User: The target is a SWIM-type domain-containing protein: MDGTLPAVAEELLKEIRKAFRETSHVPDDLLLGLKFVFGPSAVPALDLVDQRSVTRVVSPSGRTAYQVLGSSGKLYTCYSSCHFCTCPAFGFTVLQKSESLLCKHILAVYLSQAMEACQELTVSEEQLTSILLAEEEDEG

The starting antibody Fv, numbered sequentially along each chain, is: VH: QVQLQESGPGLVKPSETLSLTCTVSGFSVKDAYWHWVRQAPGKGLEWLGVILNGVITAYNTPFTSRLTISVDTSKNQFSLKLSSVTAADTAVYYCARIIGGPFDHWGQGTLVTVSS VL: EIVLTQSPDFQSVTPKEKVTITCRASQSVRGYLHWYQQKPDQSPKLLIKHATTLESGIPSRFSGSGSGTDFTLTINSLEAEDAATYYCQQQNKSPYTFGQGTKLEIK

Predicted complex (target, then binder):
Amino acid sequence: MDGTLPAVAEELLKEIRKAFRETSHVPDDLLLGLKFVFGPSAVPALDLVDQRSVTRVVSPSGRTAYQVLGSSGKLYTCYSSCHFCTCPAFGFTVLQKSESLLCKHILAVYLSQAMEACQELTVSEEQLTSILLAEEEDEG
Amino acid sequence: QVQLQESGPGLVKPSETLSLTCTVSGFSVKDAYWHWVRQAPGKGLEWLGVILNGVITAYNTPFTSRLTISVDTSKNQFSLKLSSVTAADTAVYYCARIIGGPFDHWGQGTLVTVSS
Amino acid sequence: EIVLTQSPDFQSVTPKEKVTITCRASQSVRGYLHWYQQKPDQSPKLLIKHATTLESGIPSRFSGSGSGTDFTLTINSLEAEDAATYYCQQQNKSPYTFGQGTKLEIK
Repeated sequence: MDGTLPAVAEELLKEIRKAFRETSHVPDDLLLGLKFVFGPSAVPALDLVDQRSVTRVVSPSGRTAYQVLGSSGKLYTCYSSCHFCTCPAFGFTVLQKSESLLCKHILAVYLSQAMEACQELTVSEEQLTSILLAEEEDEG
Repeated sequence: QVQLQESGPGLVKPSETLSLTCTVSGFSVKDAYWHWVRQAPGKGLEWLGVILNGVITAYNTPFTSRLTISVDTSKNQFSLKLSSVTAADTAVYYCARIIGGPFDHWGQGTLVTVSS
Repeated sequence: EIVLTQSPDFQSVTPKEKVTITCRASQSVRGYLHWYQQKPDQSPKLLIKHATTLESGIPSRFSGSGSGTDFTLTINSLEAEDAATYYCQQQNKSPYTFGQGTKLEIK
């Protein structure tokens, strides 16, 4: 956890989760904090959460991956454990230019987890392995 | 404008395989979630399964051994095969799309009758 | 599997009256509950998504409420064209399931 996000970003996500668990609502000051910490990814990520665009894809053994459905209908695969996304913005803005901590898709995954806004789709172990292997092959 | 159209035989003999195709226009079948839903005459709607990313499938529990959903990207189609059918499989079959939550586009439906 | 039970199964109603249809889930579906209208020989049509959000193009006389396990679809001045069967559907966890349907007829 510590090696991927700055402490202030991790603490903000924890505060959002806490506030949501206590009241089912995220206070405006925490939402403003998201815009401050995560920059241009914040508003699009909140929009994806509001539209319920995040699906937790789970196998019977409990392995998981997250898929985020973009407004165009494209599906992006995200793995929260390694802060990775298959979208072009992750490759360009996050990895190459270091301009954003997270792409909007990964941030939407974290926010959806915190706000209990993930729907769930169960797939076979083979199907989940296929998702994981496709991600490994798409190193470029 | 997205359109979905089911096609396939309207009559299938017991123990054979029911095979249907959904032709998609106005949207790429590689994107979004593509579902099959059926409705027995006079009955309610039953979710059969989904295909996404062209290859990843999830099926409703009673159908896991008999149902195959697949995509043909060159024709922009996705298909359903249901093996070992019985009279209980007689239904109107719908293809449907999910983009941002619910089923937002449905085909017209096609009646498949299973009869000896 | 999450079972959705609608009430009533059937209702004969007078135009311009208020109609209420309920949907109860066997376990929480949070806000992942959708409502569809189906007219005879037609495919289902989305009315309400995520319990409360009216789909674009649907008349404002339709509204939805509820969360968790108890949901309501309301038609606030029934029109003759609203004669149809109505289904709730959950998308919280696969397998996705539908309620048994509520048929509305106009007197």

All structures and binding outcomes here are computed, not measured. How does VH Y33H/T57H look for binding?

Model: Poor; predicted binding deteriorates. VH Y33 hydrogen-bonds to target Q67 and lies against L69 and L75, whereas histidine keeps only L75. VH H57 retains the backbone hydrogen bond to target Q127 and adds side-chain contact with it, while VH F27 leaves target S72. Losing the tyrosine may outweigh that gain, though neither change is isolated. The start remains the incumbent.

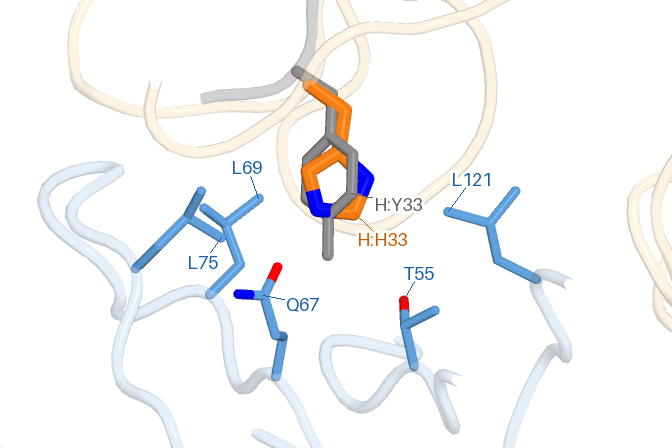
VH Y33H beside target Q67, L69 and L75, with the old side chain gray, the new one orange and target residues blue. Each close-up shows one of several predicted models, with close polar atoms joined by dashes; some don't hold up in repeat predictions, and the text doesn't count them.

User: Is the VH L52I/A58L mutant worse at binding than the incumbent?

Model: Yes, it is predicted to be far worse. In the incumbent, VH L52 rests on target L75, and VH A58 on target L121. The mutant cannot be placed reliably, so it is only a guess that altered branching or extra bulk spoils these hydrophobic fits.

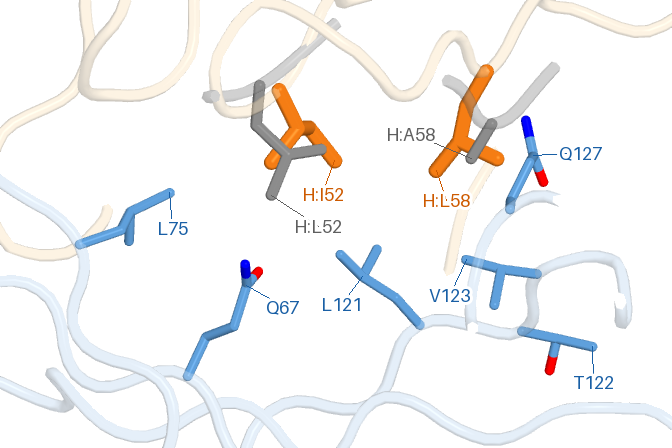
VH L52I/A58L with target Q67, L75, L121 and Q127.

User: If the binder carried VH I99F and VL Y32W, would its binding get stronger?

Model: Yes, it is expected to get stronger. VH I99 touches only target G73, while phenylalanine also reaches L69 and S72. VL W32 keeps the tyrosine's packing against target R52, A117, C118 and Q119 but gives up its hydrogen bonds to the A117 and Q119 backbone. Elsewhere, VH Y33 gains a hydrogen bond to target T55 and VL Y96 to target Q119, while VH F27 loses its packing on target S72. Broader aromatic surfaces plausibly help, though the credit cannot be divided. Both changes carry forward.

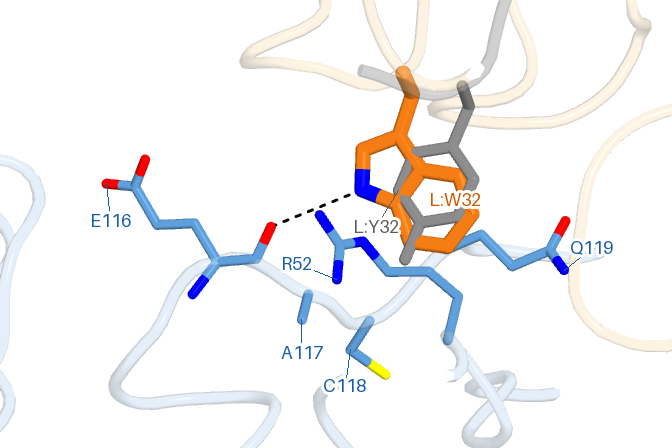
VL Y32W with target R52, A117, C118 and Q119.

User: How does VH V55T/F99Y look?

Model: Unremarkable, with predicted binding about the same. VH position 55 only grazes target Q127 with either side chain. VH Y99 still covers target L69 and G73, trading contact with S72 for hydrogen bonds to the S71 and G73 backbone. The incumbent stays.

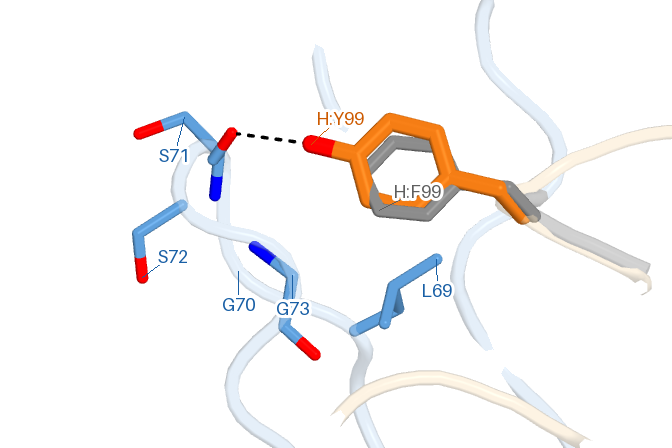
VH F99Y with target L69 through G73.

User: Does VH N53V with VL Y96S bind worse than the incumbent?

Model: Yes, far worse in the prediction. VH N53 hydrogen-bonds to target Q67 and touches L75, and VL Y96 hydrogen-bonds to target Q119. Valine has no polar side-chain group and serine is much shorter than tyrosine, so either could break a useful link, but there is no dependable model of the complex to check.

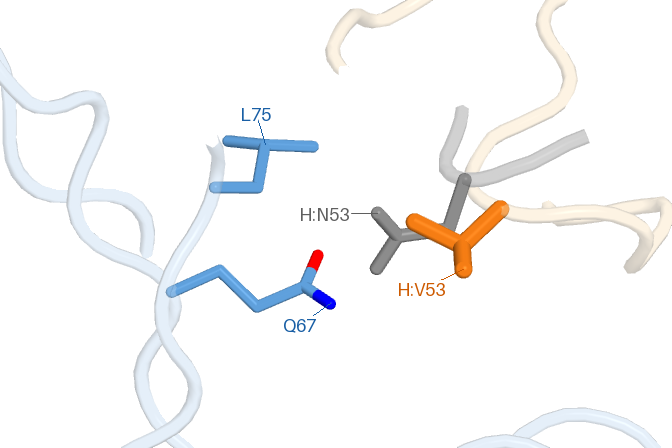
VH N53V with target Q67 and L75.

User: Would VH V55P strengthen binding?

Model: No, modelled binding stays about the same. Proline, like valine, hardly reaches target Q127. VH L52 and N53 lose their contacts with target Q67 at no evident cost, suggesting that those contacts are dispensable here. The incumbent keeps valine.

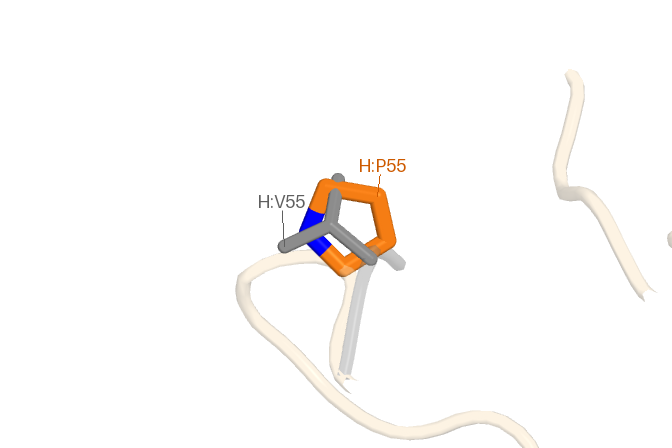
VH V55P, with no target residue near enough to draw.

User: How does VL Q91S/S94F look for binding?

Model: Very poor; predicted binding deteriorates sharply. VL Q91 lies against target Q119. VL S94 pairs backbone to backbone with target E120, touches L121 and hydrogen-bonds to the T122 backbone. Phenylalanine lacks the hydroxyl and may crowd this strand, but the mutant's placement is uncertain and Q91S could contribute.

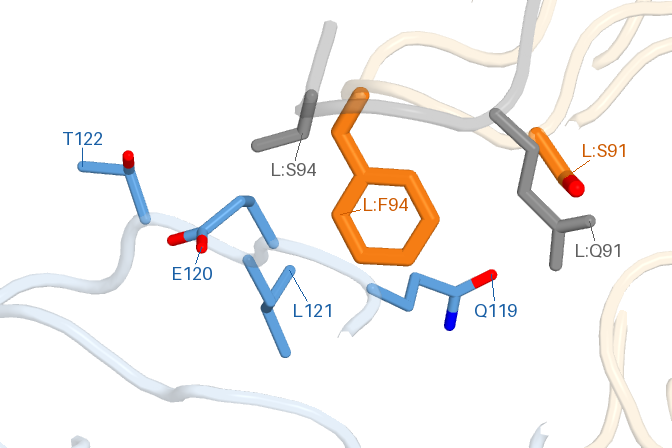
VL Q91S/S94F with target Q119 through T122.

User: Is VH L52R/G100I worse than the incumbent?

Model: Yes, its computed binding is much worse. VH R52 keeps the leucine's contact with target L75, loses Q67 and hydrogen-bonds to the G73 backbone. VH I100 presses on target Q51, which glycine only brushes. Meanwhile VH D31 comes off target G73 and K74, and VH A32 loses its backbone pairing with G73. The larger side chains may dislodge CDR-H1 from this target loop.

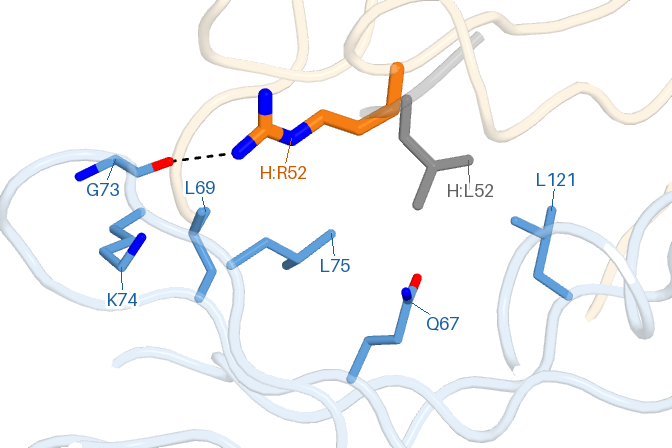
VH L52R with target Q67, G73, K74 and L75.

User: If the binder carried VL Y96T, would binding get stronger?

Model: No, it is predicted to weaken greatly. The tyrosine hydrogen-bonds to target Q119, while threonine makes no lasting contact with the target. VL Q91 picks up a hydrogen bond to Q119, which does not compensate. This lone change points to the tyrosine itself, probably for its reach and bulk.

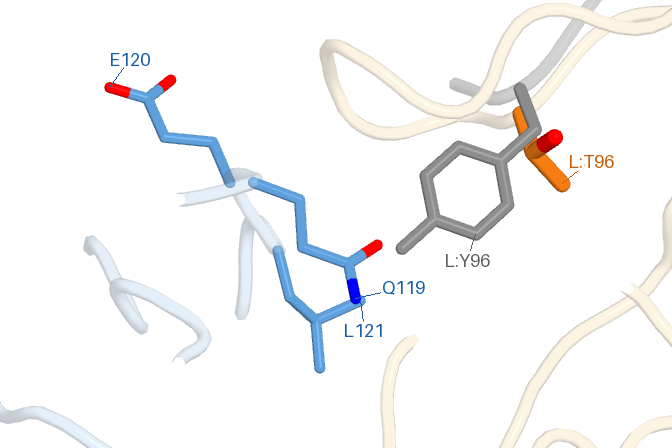
VL Y96T with target Q119, E120 and L121.

User: How does VH F27V with VL S94H look?

Model: Very poor; modelled binding falls steeply, and no trustworthy bound arrangement emerges. VH F27 only skims target S72 and G73, though it could support its own loop. Histidine may be too large where VL S94 meets target E120, L121 and T122. Either change could be responsible.

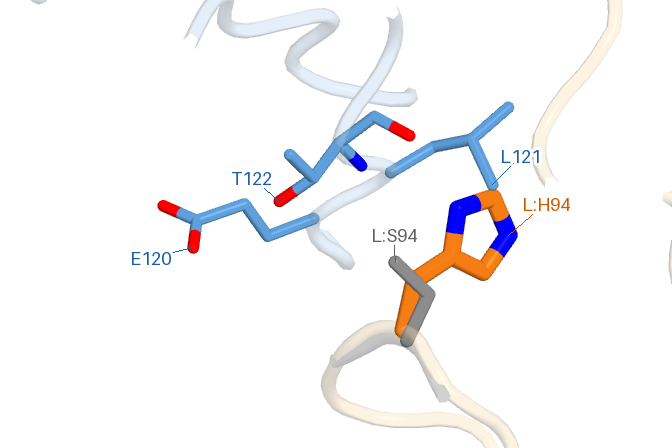
VL S94H, laid onto the incumbent's pose, with target E120, L121 and T122.

User: Is VH V55G with VL S94K a worse binder than the incumbent?

Model: Yes, it is predicted to be far worse, again without a reliable complex. VH V55 scarcely meets target Q127 and tolerates other replacements, so suspicion falls on the long lysine replacing VL S94 against the target's E120 to T122 strand. Glycine could also loosen CDR-H2, however.

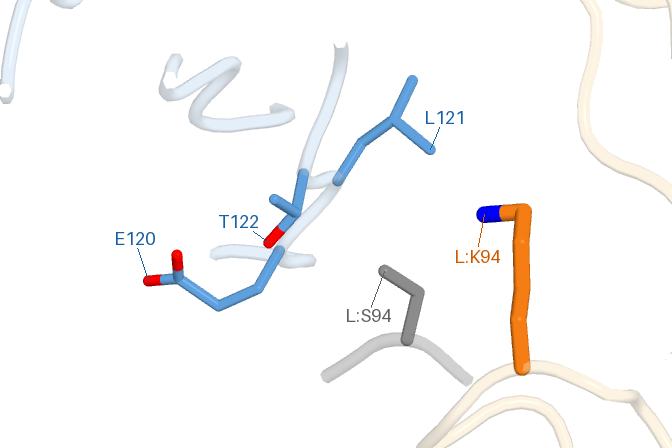
VL S94K with target E120, L121 and T122.

User: Would VL Q91Y/K93H make binding stronger?

Model: No, it is expected to weaken instead. VL Y91 still touches target Q119, and VL H93 still touches target E120. VL Y96 exchanges its hydrogen bond to target Q119 for one to the E120 backbone and contact with L121. These contacts do not clearly explain the decline; crowding at VL 91 or less positive charge near target E120 might.

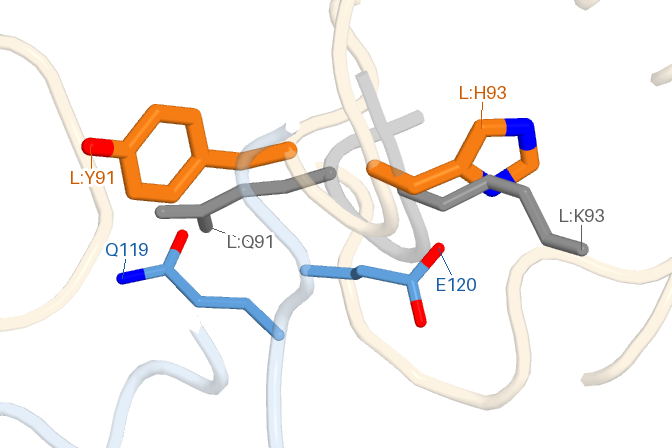
VL Q91Y/K93H with target Q119 and E120.

User: How does VL Q91T/N92R look for binding?

Model: Promising: predicted binding improves. VL T91 hydrogen-bonds through its backbone to target Q119, where glutamine only packs, and VL R92 preserves the backbone pairing with target E120. VL R30 swaps hydrogen bonds to the target's E116 and C118 backbone for a salt bridge with E116. VL Y96 now rests against target Q119 and hydrogen-bonds to the E120 backbone instead. The loop may sit better along the strand, though neither change can be credited alone. This mutant becomes the incumbent.

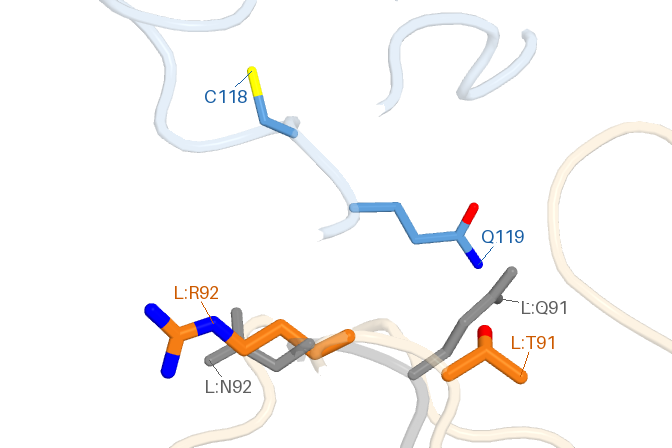
VL Q91T/N92R with target C118 and Q119.

User: Is VH I98E worse at binding than that incumbent?

Model: No, it is predicted to be better. Isoleucine has no stable contact with the target, whereas glutamate hydrogen-bonds to target Q119. VL Y96 also switches its hydrogen bond from target E120 back to Q119, and VH Y33 gains packing on target T55, although VL R30 loses its salt bridge. A carboxylate suits the glutamine's amide, which probably explains the gain. The change is kept.

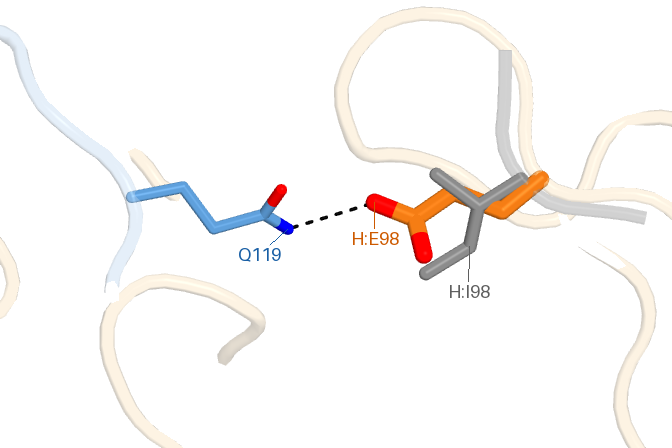
VH I98E with target Q119.

User: If the binder now carried VH F99Y, would binding get stronger?

Model: No, computed binding stays about the same. Tyrosine again keeps target L69 and G73, loses S72 and hydrogen-bonds to the S71 and G73 backbone. Those bonds may only repay the cost of taking the hydroxyl out of water. Phenylalanine stays.

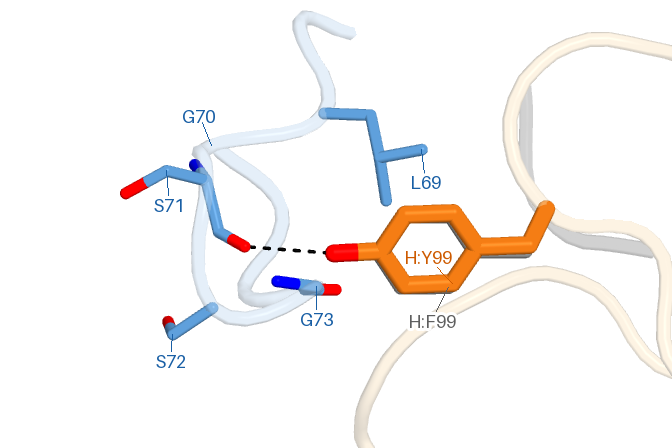
VH F99Y with target L69, S71, S72 and G73.

User: Which design ranks best overall?

Model: The one with VH I98E/I99F and VL Y32W/Q91T/N92R. It is predicted to bind far better than the start, with a confidently modelled interface. Its sequence is: VH: QVQLQESGPGLVKPSETLSLTCTVSGFSVKDAYWHWVRQAPGKGLEWLGVILNGVITAYNTPFTSRLTISVDTSKNQFSLKLSSVTAADTAVYYCAREFGGPFDHWGQGTLVTVSS VL: EIVLTQSPDFQSVTPKEKVTITCRASQSVRGWLHWYQQKPDQSPKLLIKHATTLESGIPSRFSGSGSGTDFTLTINSLEAEDAATYYCQQTRKSPYTFGQGTKLEIK

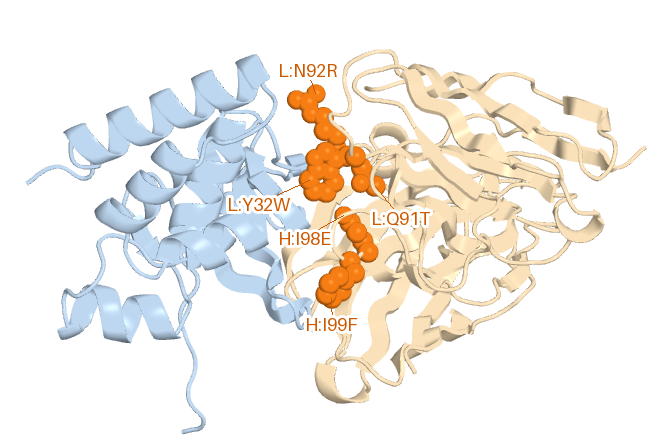
The whole final complex, with the target pale blue, the binder pale orange and side chains that differ from the start as orange spheres.

User: What does this target want from a binder?

Model: The predictions favor a close polar fit along target Q119 to T122. Q119 is met by a hydrogen-bond acceptor at VH E98, the tyrosine at VL Y96, the backbone of VL T91 and the aromatic ring of VL W32. The backbones of VL R92 and S94 pair with target E120. Single changes support VH E98 and VL Y96 most directly.

They also favor aromatic and hydrophobic cover around target L69 to L75: phenylalanine or tyrosine at VH 99, with VH Y33, L52 and N53 retained and VH A32 paired to the target's G73 backbone. VH 55 appears to offer little.

They argue against shortening VL Y96. On the less certain evidence of paired changes, they also disfavor large side chains at VL 94, and added bulk at VL 91 or VH 52, 58 and 100.